Engineer: The target is Protein yippee-like from Nosematidae: MTQQILRNPFVVQCKACNFIICDSFSLLDYKNNLLIFSSVASTVTIDSNKHTDSDTVYSIIRCKCSNMVGRKYFTTNVDMNGYSGMYFINKECVYSYMLGGNSGCKNVTLHDVAEDVEKLQKLCLYLYKKINNGK

The starting nanobody is: QVQLQESGGGLVQAGGSLRLSCAASGSLSDTNILGWYRQAPGKQRELLASINNHDRTNYADSVKDRFTISRDNAKNTVYLQINSLKPEDTAVYYCNSRTFLPEFRILVYWGQGTQVTVSS

Predicted structure:
Amino acid sequence: MTQQILRNPFVVQCKACNFIICDSFSLLDYKNNLLIFSSVASTVTIDSNKHTDSDTVYSIIRCKCSNMVGRKYFTTNVDMNGYSGMYFINKECVYSYMLGGNSGCKNVTLHDVAEDVEKLQKLCLYLYKKINNGK
Amino acid sequence: QVQLQESGGGLVQAGGSLRLSCAASGSLSDTNILGWYRQAPGKQRELLASINNHDRTNYADSVKDRFTISRDNAKNTVYLQINSLKPEDTAVYYCNSRTFLPEFRILVYWGQGTQVTVSS
Repeated sequence: MTQQILRNPFVVQCKACNFIICDSFSLLDYKNNLLIFSSVASTVTIDSNKHTDSDTVYSIIRCKCSNMVGRKYFTTNVDMNGYSGMYFINKECVYSYMLGGNSGCKNVTLHDVAEDVEKLQKLCLYLYKKINNGK
Repeated sequence: QVQLQESGGGLVQAGGSLRLSCAASGSLSDTNILGWYRQAPGKQRELLASINNHDRTNYADSVKDRFTISRDNAKNTVYLQINSLKPEDTAVYYCNSRTFLPEFRILVYWGQGTQVTVSS
């Protein structure tokens, strides 16, 4: 049996508060438990403080709720091969939520439904802001 | 399941150009990323360029002024235009497909590779 490939986009939400960090539209790569994006949501903040690790310079990426979710690298090394200025999101700090796809709903609890409703509400706010801010 | 078939490699003189093609069979998702890598003898495989399903591109610093990635959605094909070729570009060039799955899993497919040899 062939494995079904996902055809739907996804968003990435902060584990602490479910606010949207970024979406699959800007996903460039995934490696070493890091998701690499070309852009993040406008409510995501980048710390003004910069940190130096032996051959790289970076700032902390934070959710609107101040939770740390990743790093923005300003200099690259061989391992970051052309990703200077990109947003590296730590998968341990976020959930993915796939738009328009779900299977296996027969064992859904009220808790599962409540979580999905909250995620959907945050997605609706994100989309509303994109439509109104994209003009 | 995705199958990838590269073509367009060969022998070329320094300063020349080649256009590599990669035909993808199977269904590609909205989250799919297509890319080109190369591996020279005795070296690690390195990313050259990638393109996602929304035409966002990325290039390795060493090639960004000489290489161009593009895609034809109707043919399900990704291209790599490689210009101003140097002998150090001699390598096997691989097409790659990465598809993001729920819970941050990823499916990775590789082509068989196509040899590019640049003579001085």

How does it sit?

Analyst: All structures and outcomes here are computed, not measured. Numbering is sequential along each chain, without an antibody scheme.

In the binder's CDR3, Phe100 rests on target Phe10, Leu27 and Leu35, while Phe104 covers target Leu35, Lys91 and the strand from Val94 to Ser96. Binder Arg98 pairs with target Asp29. CDR1 and CDR2 meet target loops, including the stretch from Phe25 to Leu28. This design is the parent until a mutant improves on it.

Engineer: Is it true that p.Phe100Trp would leave binding unaffected?

Analyst: No, predicted binding drops sharply. Phenylalanine sits against a hydrophobic target patch, whereas the mutant has no reliable placement. The larger indole ring may not fit there.

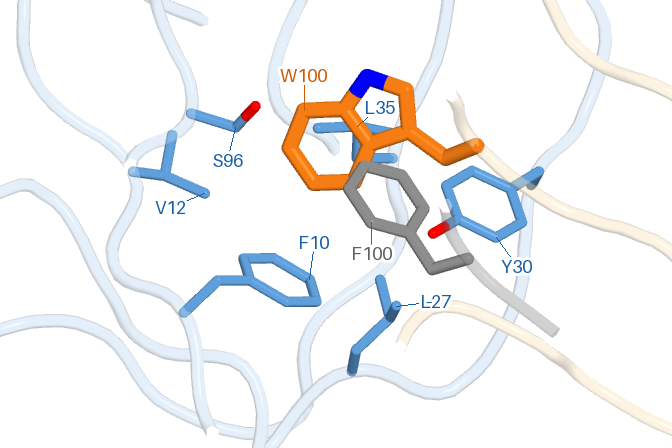
Binder p.Phe100Trp, old side chain gray and new orange, with target residues including Phe10, Leu27 and Leu35 in blue. Throughout, dashed lines are the polar contacts of just the one model drawn; the text goes by what most predictions agree on, which may be fewer bonds.

Engineer: What does p.Leu28Ile do to binding?

Analyst: Nothing notable; predicted binding holds steady, and the parent stays. This CDR1 leucine only grazes target Arg7, and isoleucine makes no lasting contact, so moving the branch point probably matters little.

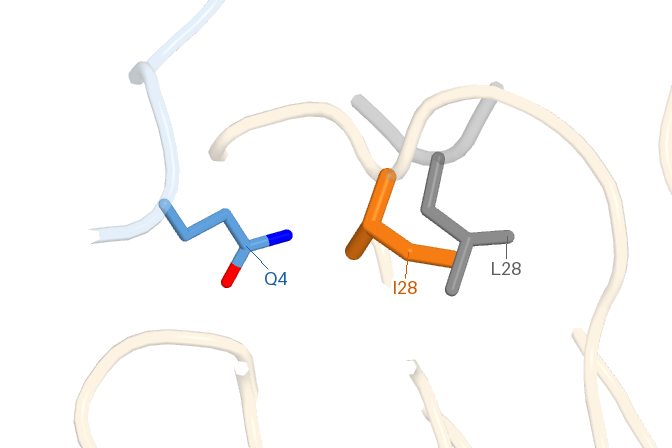
Binder p.Leu28Ile with target Gln4.

Engineer: Is p.Ser27Lys + p.Leu101Lys enhancing, neutral or detrimental?

Analyst: Detrimental, by prediction. In the parent, CDR1 Ser27 brushes target Arg7, and CDR3 Leu101 has no stable partner. With two added positive charges, the binder's position becomes uncertain. Repulsion from Arg7 is conceivable, but neither mutation can be singled out.

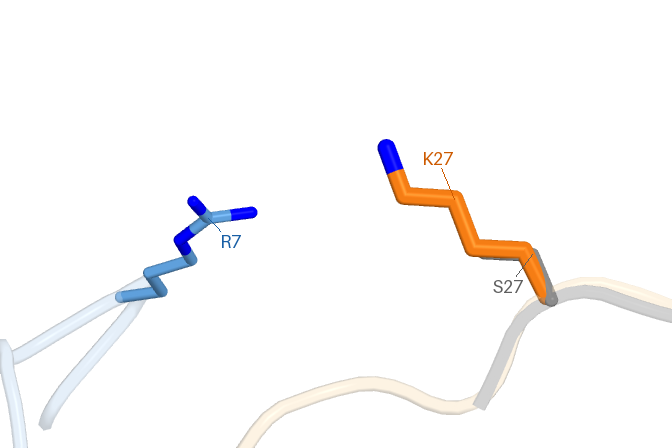
Binder p.Ser27Lys with target Arg7.

Engineer: How does p.Phe100Tyr change affinity?

Analyst: It probably lowers it, the predictions say. Packing against target Phe10, Leu27 and Leu35 gives way to an unsettled complex. Tyrosine adds only a hydroxyl, which may be costly to bury among nonpolar side chains.

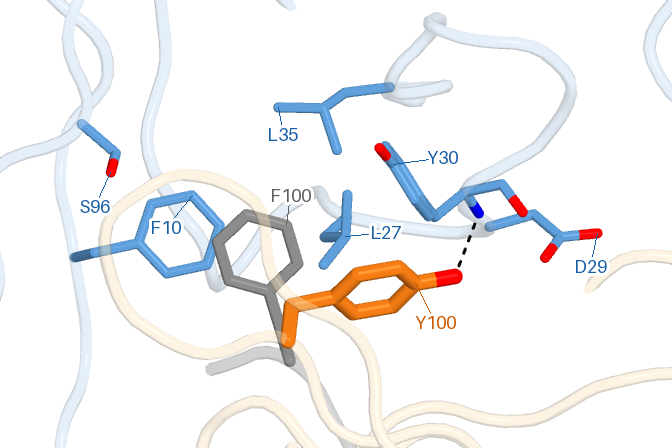
Binder p.Phe100Tyr with target Phe10, Leu27, Tyr30 and Leu35.

Engineer: Which direction does affinity move with p.Ile33Met?

Analyst: Downward, as modelled. CDR1 Ile33 lies against target Leu27 and Leu28, and the mutant finds no convincing fit. A long, flexible methionine may match those leucines less well than a compact, branched side chain.

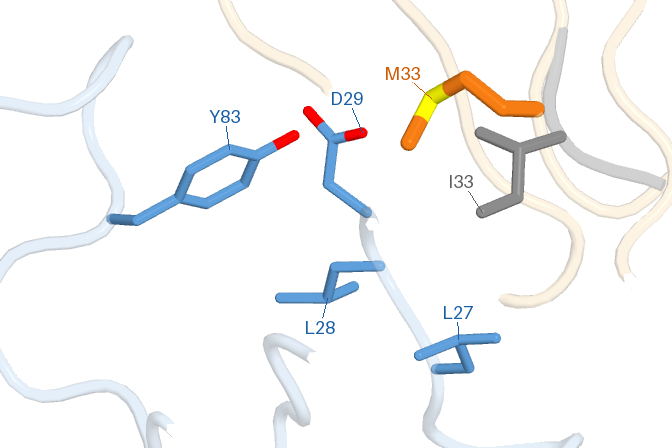
Binder p.Ile33Met with target Leu27, Leu28, Asp29 and Tyr83.

Engineer: Would p.Asn52Tyr leave binding unaffected?

Analyst: No, binding is expected to drop. CDR2 Asn52 hydrogen-bonds to the backbone of target Phe25 and Leu27; with tyrosine, no dependable arrangement emerges. A bulky ring presumably cannot reproduce the small amide's bonding geometry.

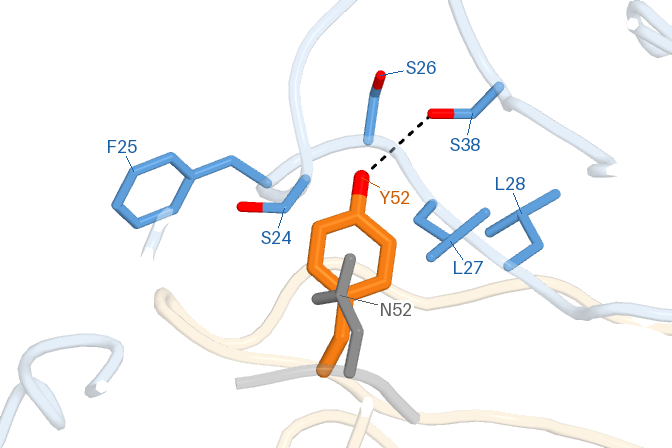
Binder p.Asn52Tyr with target Phe25, Ser26 and Leu27.

Engineer: What does p.Thr99Val do to binding?

Analyst: Predicted binding stays about level, so the parent is kept. Neither residue holds a contact with the target from this CDR3 position, which may be why trading a hydroxyl for a methyl is tolerated.

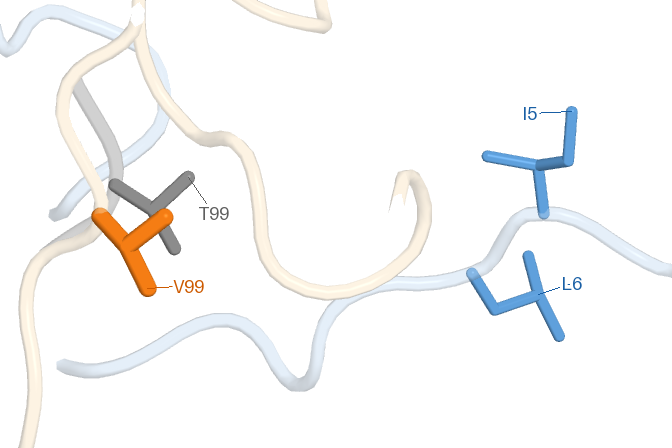
Binder p.Thr99Val with target Ile5 and Leu6.

Engineer: Classify p.Arg56Trp + p.Leu107His: enhancing, neutral or detrimental?

Analyst: Strongly detrimental in the predictions. The parent's CDR2 Arg56 hydrogen-bonds to target Ser38, while its CDR3 Leu107 has no regular partner. The mutant cannot be placed with confidence. Replacing a polar contact with a bulky ring could hurt, but the histidine could also contribute.

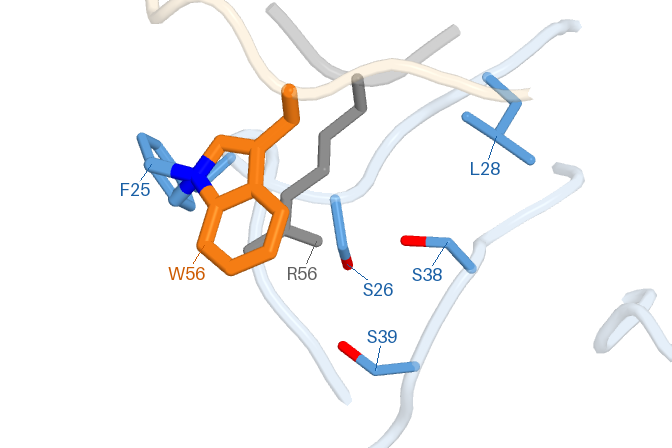
Binder p.Arg56Trp with target Phe25, Leu28 and Ser38.

Engineer: How does p.Phe100Val change affinity?

Analyst: Computed affinity is roughly unchanged, and phenylalanine stays. Valine still touches target Phe10 and Leu27, and meets Tyr30 in place of Leu35. The patch apparently accepts a smaller nonpolar group without needing a ring.

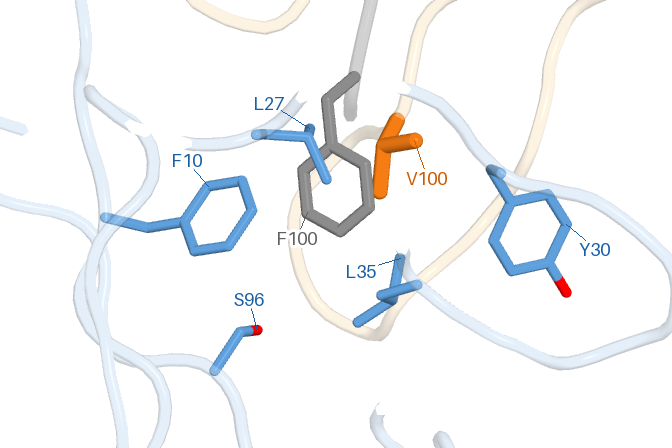
Binder p.Phe100Val with target Phe10, Leu27, Tyr30 and Leu35.

Engineer: Which way does affinity move with p.Asn52Leu?

Analyst: Downward, by prediction, leaving no trustworthy pose. Leucine is close to asparagine in size, but its side chain cannot hydrogen-bond to the target backbone at Phe25 and Leu27. Together with the tyrosine result, this suggests the amide itself matters.

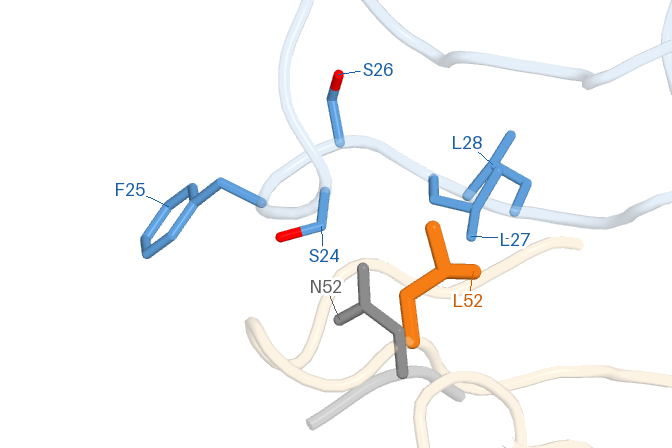
Binder p.Asn52Leu laid onto the parent's pose, with target Phe25, Ser26 and Leu27.

Engineer: Is it true that p.Ser29Glu + p.Pro102Ala would leave binding unaffected?

Analyst: No, predicted binding rises, and this mutant becomes the parent. CDR1 Ser29 skims target Arg7, whereas glutamate has no consistent contact. In CDR3, proline's packing on target Met98 is replaced by a backbone-to-backbone hydrogen bond between Ala102 and target Gln4. Binder Ile33 and Phe104 also reach target Asp29 and Val12, respectively, while binder Asp30 leaves target Pro9. Alanine offers a backbone NH and flexibility that proline lacks, which may help, but the gain belongs to the pair.

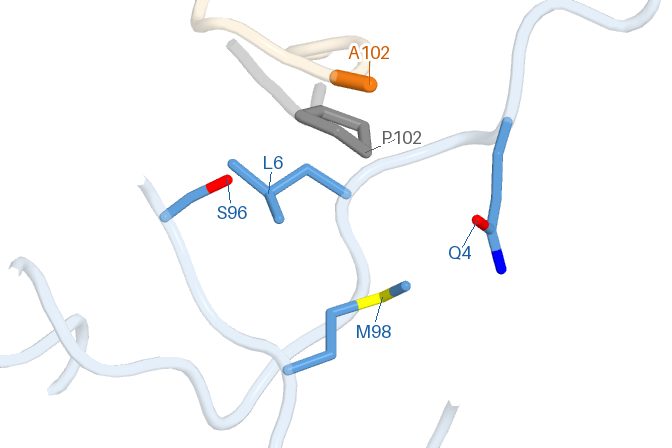
Binder p.Pro102Ala with target Gln4, Leu6, Ser96 and Met98.

Engineer: What does p.Arg98Lys do to binding?

Analyst: It strengthens predicted binding and is carried forward. Both side chains form a salt bridge from CDR3 to target Asp29. Positive charge suits that partner, but the contacts do not explain lysine's advantage.

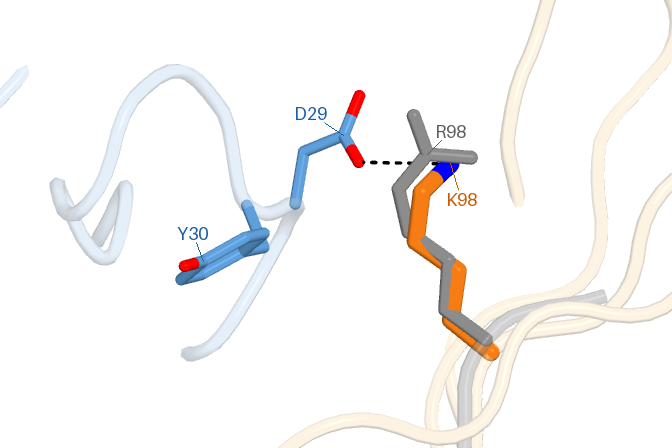
Binder p.Arg98Lys with target Asp29 and Tyr30.

Engineer: Is p.Tyr59Leu enhancing, neutral or detrimental?

Analyst: Neutral as modelled, so it is not kept. CDR2 Tyr59 lightly touches target Asn81 and Gly82, and leucine just brushes Gly82, suggesting a peripheral position. Elsewhere, binder Glu29 gains contacts with target Arg7, including a salt bridge, and binder Phe104 loses target Phe10, with no net benefit.

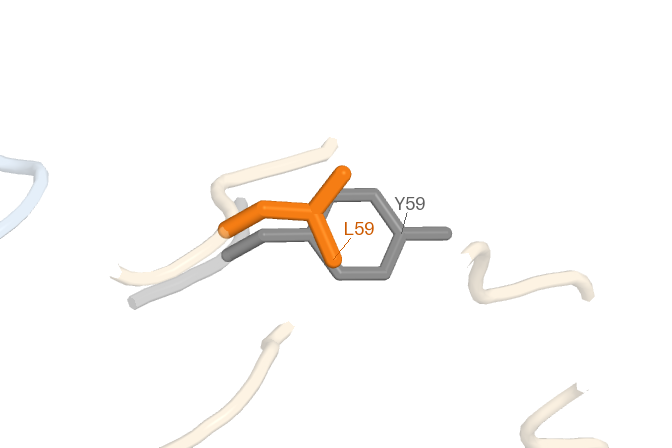
Binder p.Tyr59Leu, with no target residue close enough to draw.

Engineer: How does p.Phe100Ile change affinity?

Analyst: It is expected to leave it about the same, and the parent stands. In this parent, Phe100 contacts target Leu6, Leu27, Tyr30 and Leu35, with a backbone hydrogen bond to Leu6. Isoleucine rests on target Phe10 and Leu27 and bonds through its backbone to Asn8, which binder Asp30 also engages. As with valine, a modest hydrophobic side chain seems sufficient.

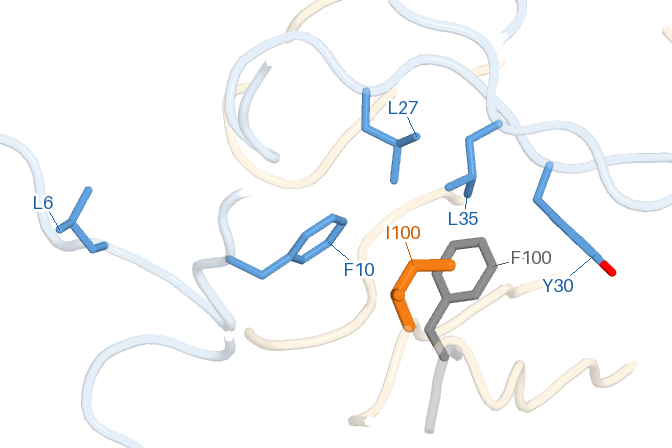
Binder p.Phe100Ile with target Leu6, Phe10, Leu27, Tyr30 and Leu35.

Engineer: Which direction does affinity move with p.Asn58Asp + p.Arg105Pro?

Analyst: Steeply downward in the predictions. CDR2 position 58 still lies on target Tyr83, but CDR3 position 105 loses its hydrogen bond to target Gln3. Neighbouring binder Phe104 loses target Phe10 and Val12, although CDR1 gains contacts. Proline may distort CDR3, or aspartate's charge may be unwelcome against the tyrosine; their effects cannot be separated.

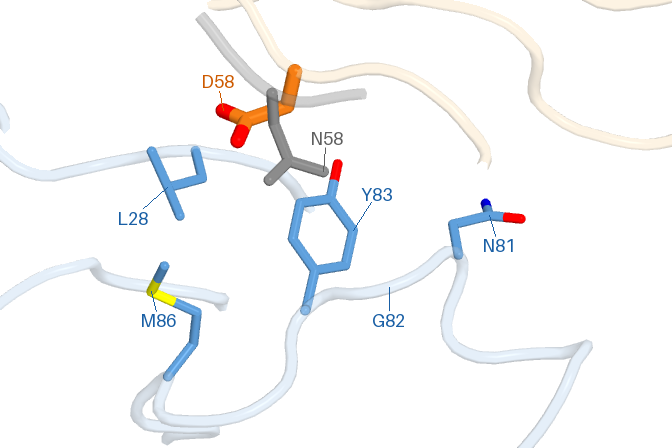
Binder p.Asn58Asp with target Leu28, Asn81, Gly82 and Tyr83.

Engineer: Would p.Ile106Gln leave binding unaffected?

Analyst: No, computed binding rises, making this the new parent. Both CDR3 side chains lean on target Tyr30. Binder Asp30 and Asn32 gain hydrogen bonds with target Asn8, while binder Phe104 loses target Phe10. Glutamine may preserve packing while offering a polar tip to water, though the benefit could also come indirectly through CDR1.

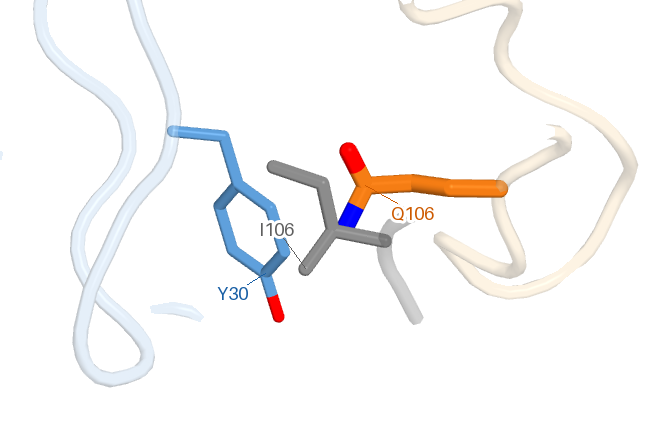
Binder p.Ile106Gln with target Tyr30.

Engineer: What does p.Ile33Val do to binding?

Analyst: It weakens predicted binding, so isoleucine stays. Binder Ile33 fits against target Leu27, Leu28 and Asp29, whereas valine, one carbon smaller, hardly reaches the leucines. The binder shifts, and CDR1 trades target Asn8 for Ile5, Leu6 and Arg7. Since methionine also fares worse, both reach and shape seem to count.

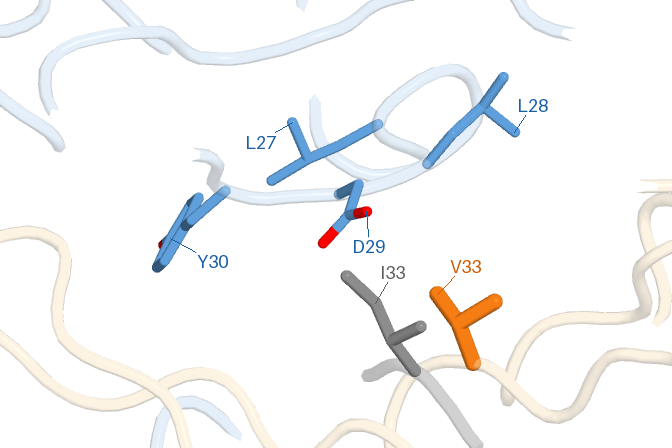
Binder p.Ile33Val with target Leu27, Leu28, Asp29 and Tyr30.

Engineer: Which design comes out best overall?

Analyst: The one carrying p.Ser29Glu + p.Arg98Lys + p.Pro102Ala + p.Ile106Gln: QVQLQESGGGLVQAGGSLRLSCAASGSLEDTNILGWYRQAPGKQRELLASINNHDRTNYADSVKDRFTISRDNAKNTVYLQINSLKPEDTAVYYCNSKTFLAEFRQLVYWGQGTQVTVSS

Its predicted binding is far better than the starting design's, although the modelled interface is only moderately confident.

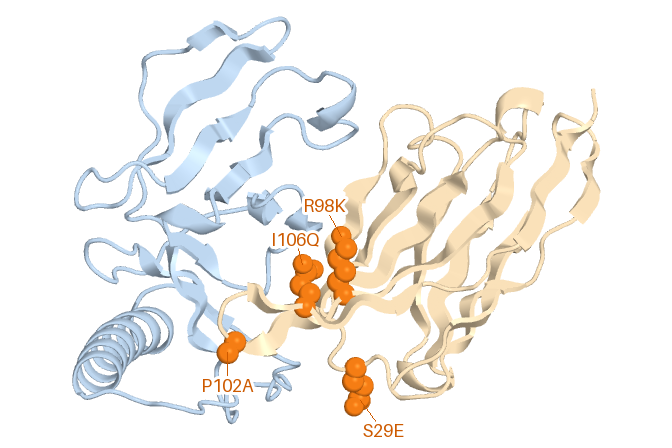
The whole final complex, target pale blue and binder pale orange, with side chains that differ from the start as orange spheres.

Engineer: What does this target want from a binder?

Analyst: The predictions favor a hydrophobic centre with polar contacts around it. On the binder, that means isoleucine at 33 against target Leu27 and Leu28, and phenylalanine, isoleucine or valine at 100 against target Phe10 and Leu27. Binder Phe104 lies along target Val94 to Ser96, though no mutant tests it.

For polar contacts, they favor binder Asn52 bonding to the target backbone, Lys98 facing target Asp29, and Gln106 beside target Tyr30. Binder Glu29 and Ala102 are supported only together.

They disfavor tryptophan or tyrosine at binder position 100, methionine or valine at 33, and leucine or tyrosine at 52. They also count against p.Ser27Lys + p.Leu101Lys and, more strongly, p.Arg56Trp + p.Leu107His and p.Asn58Asp + p.Arg105Pro, each judged only as a pair.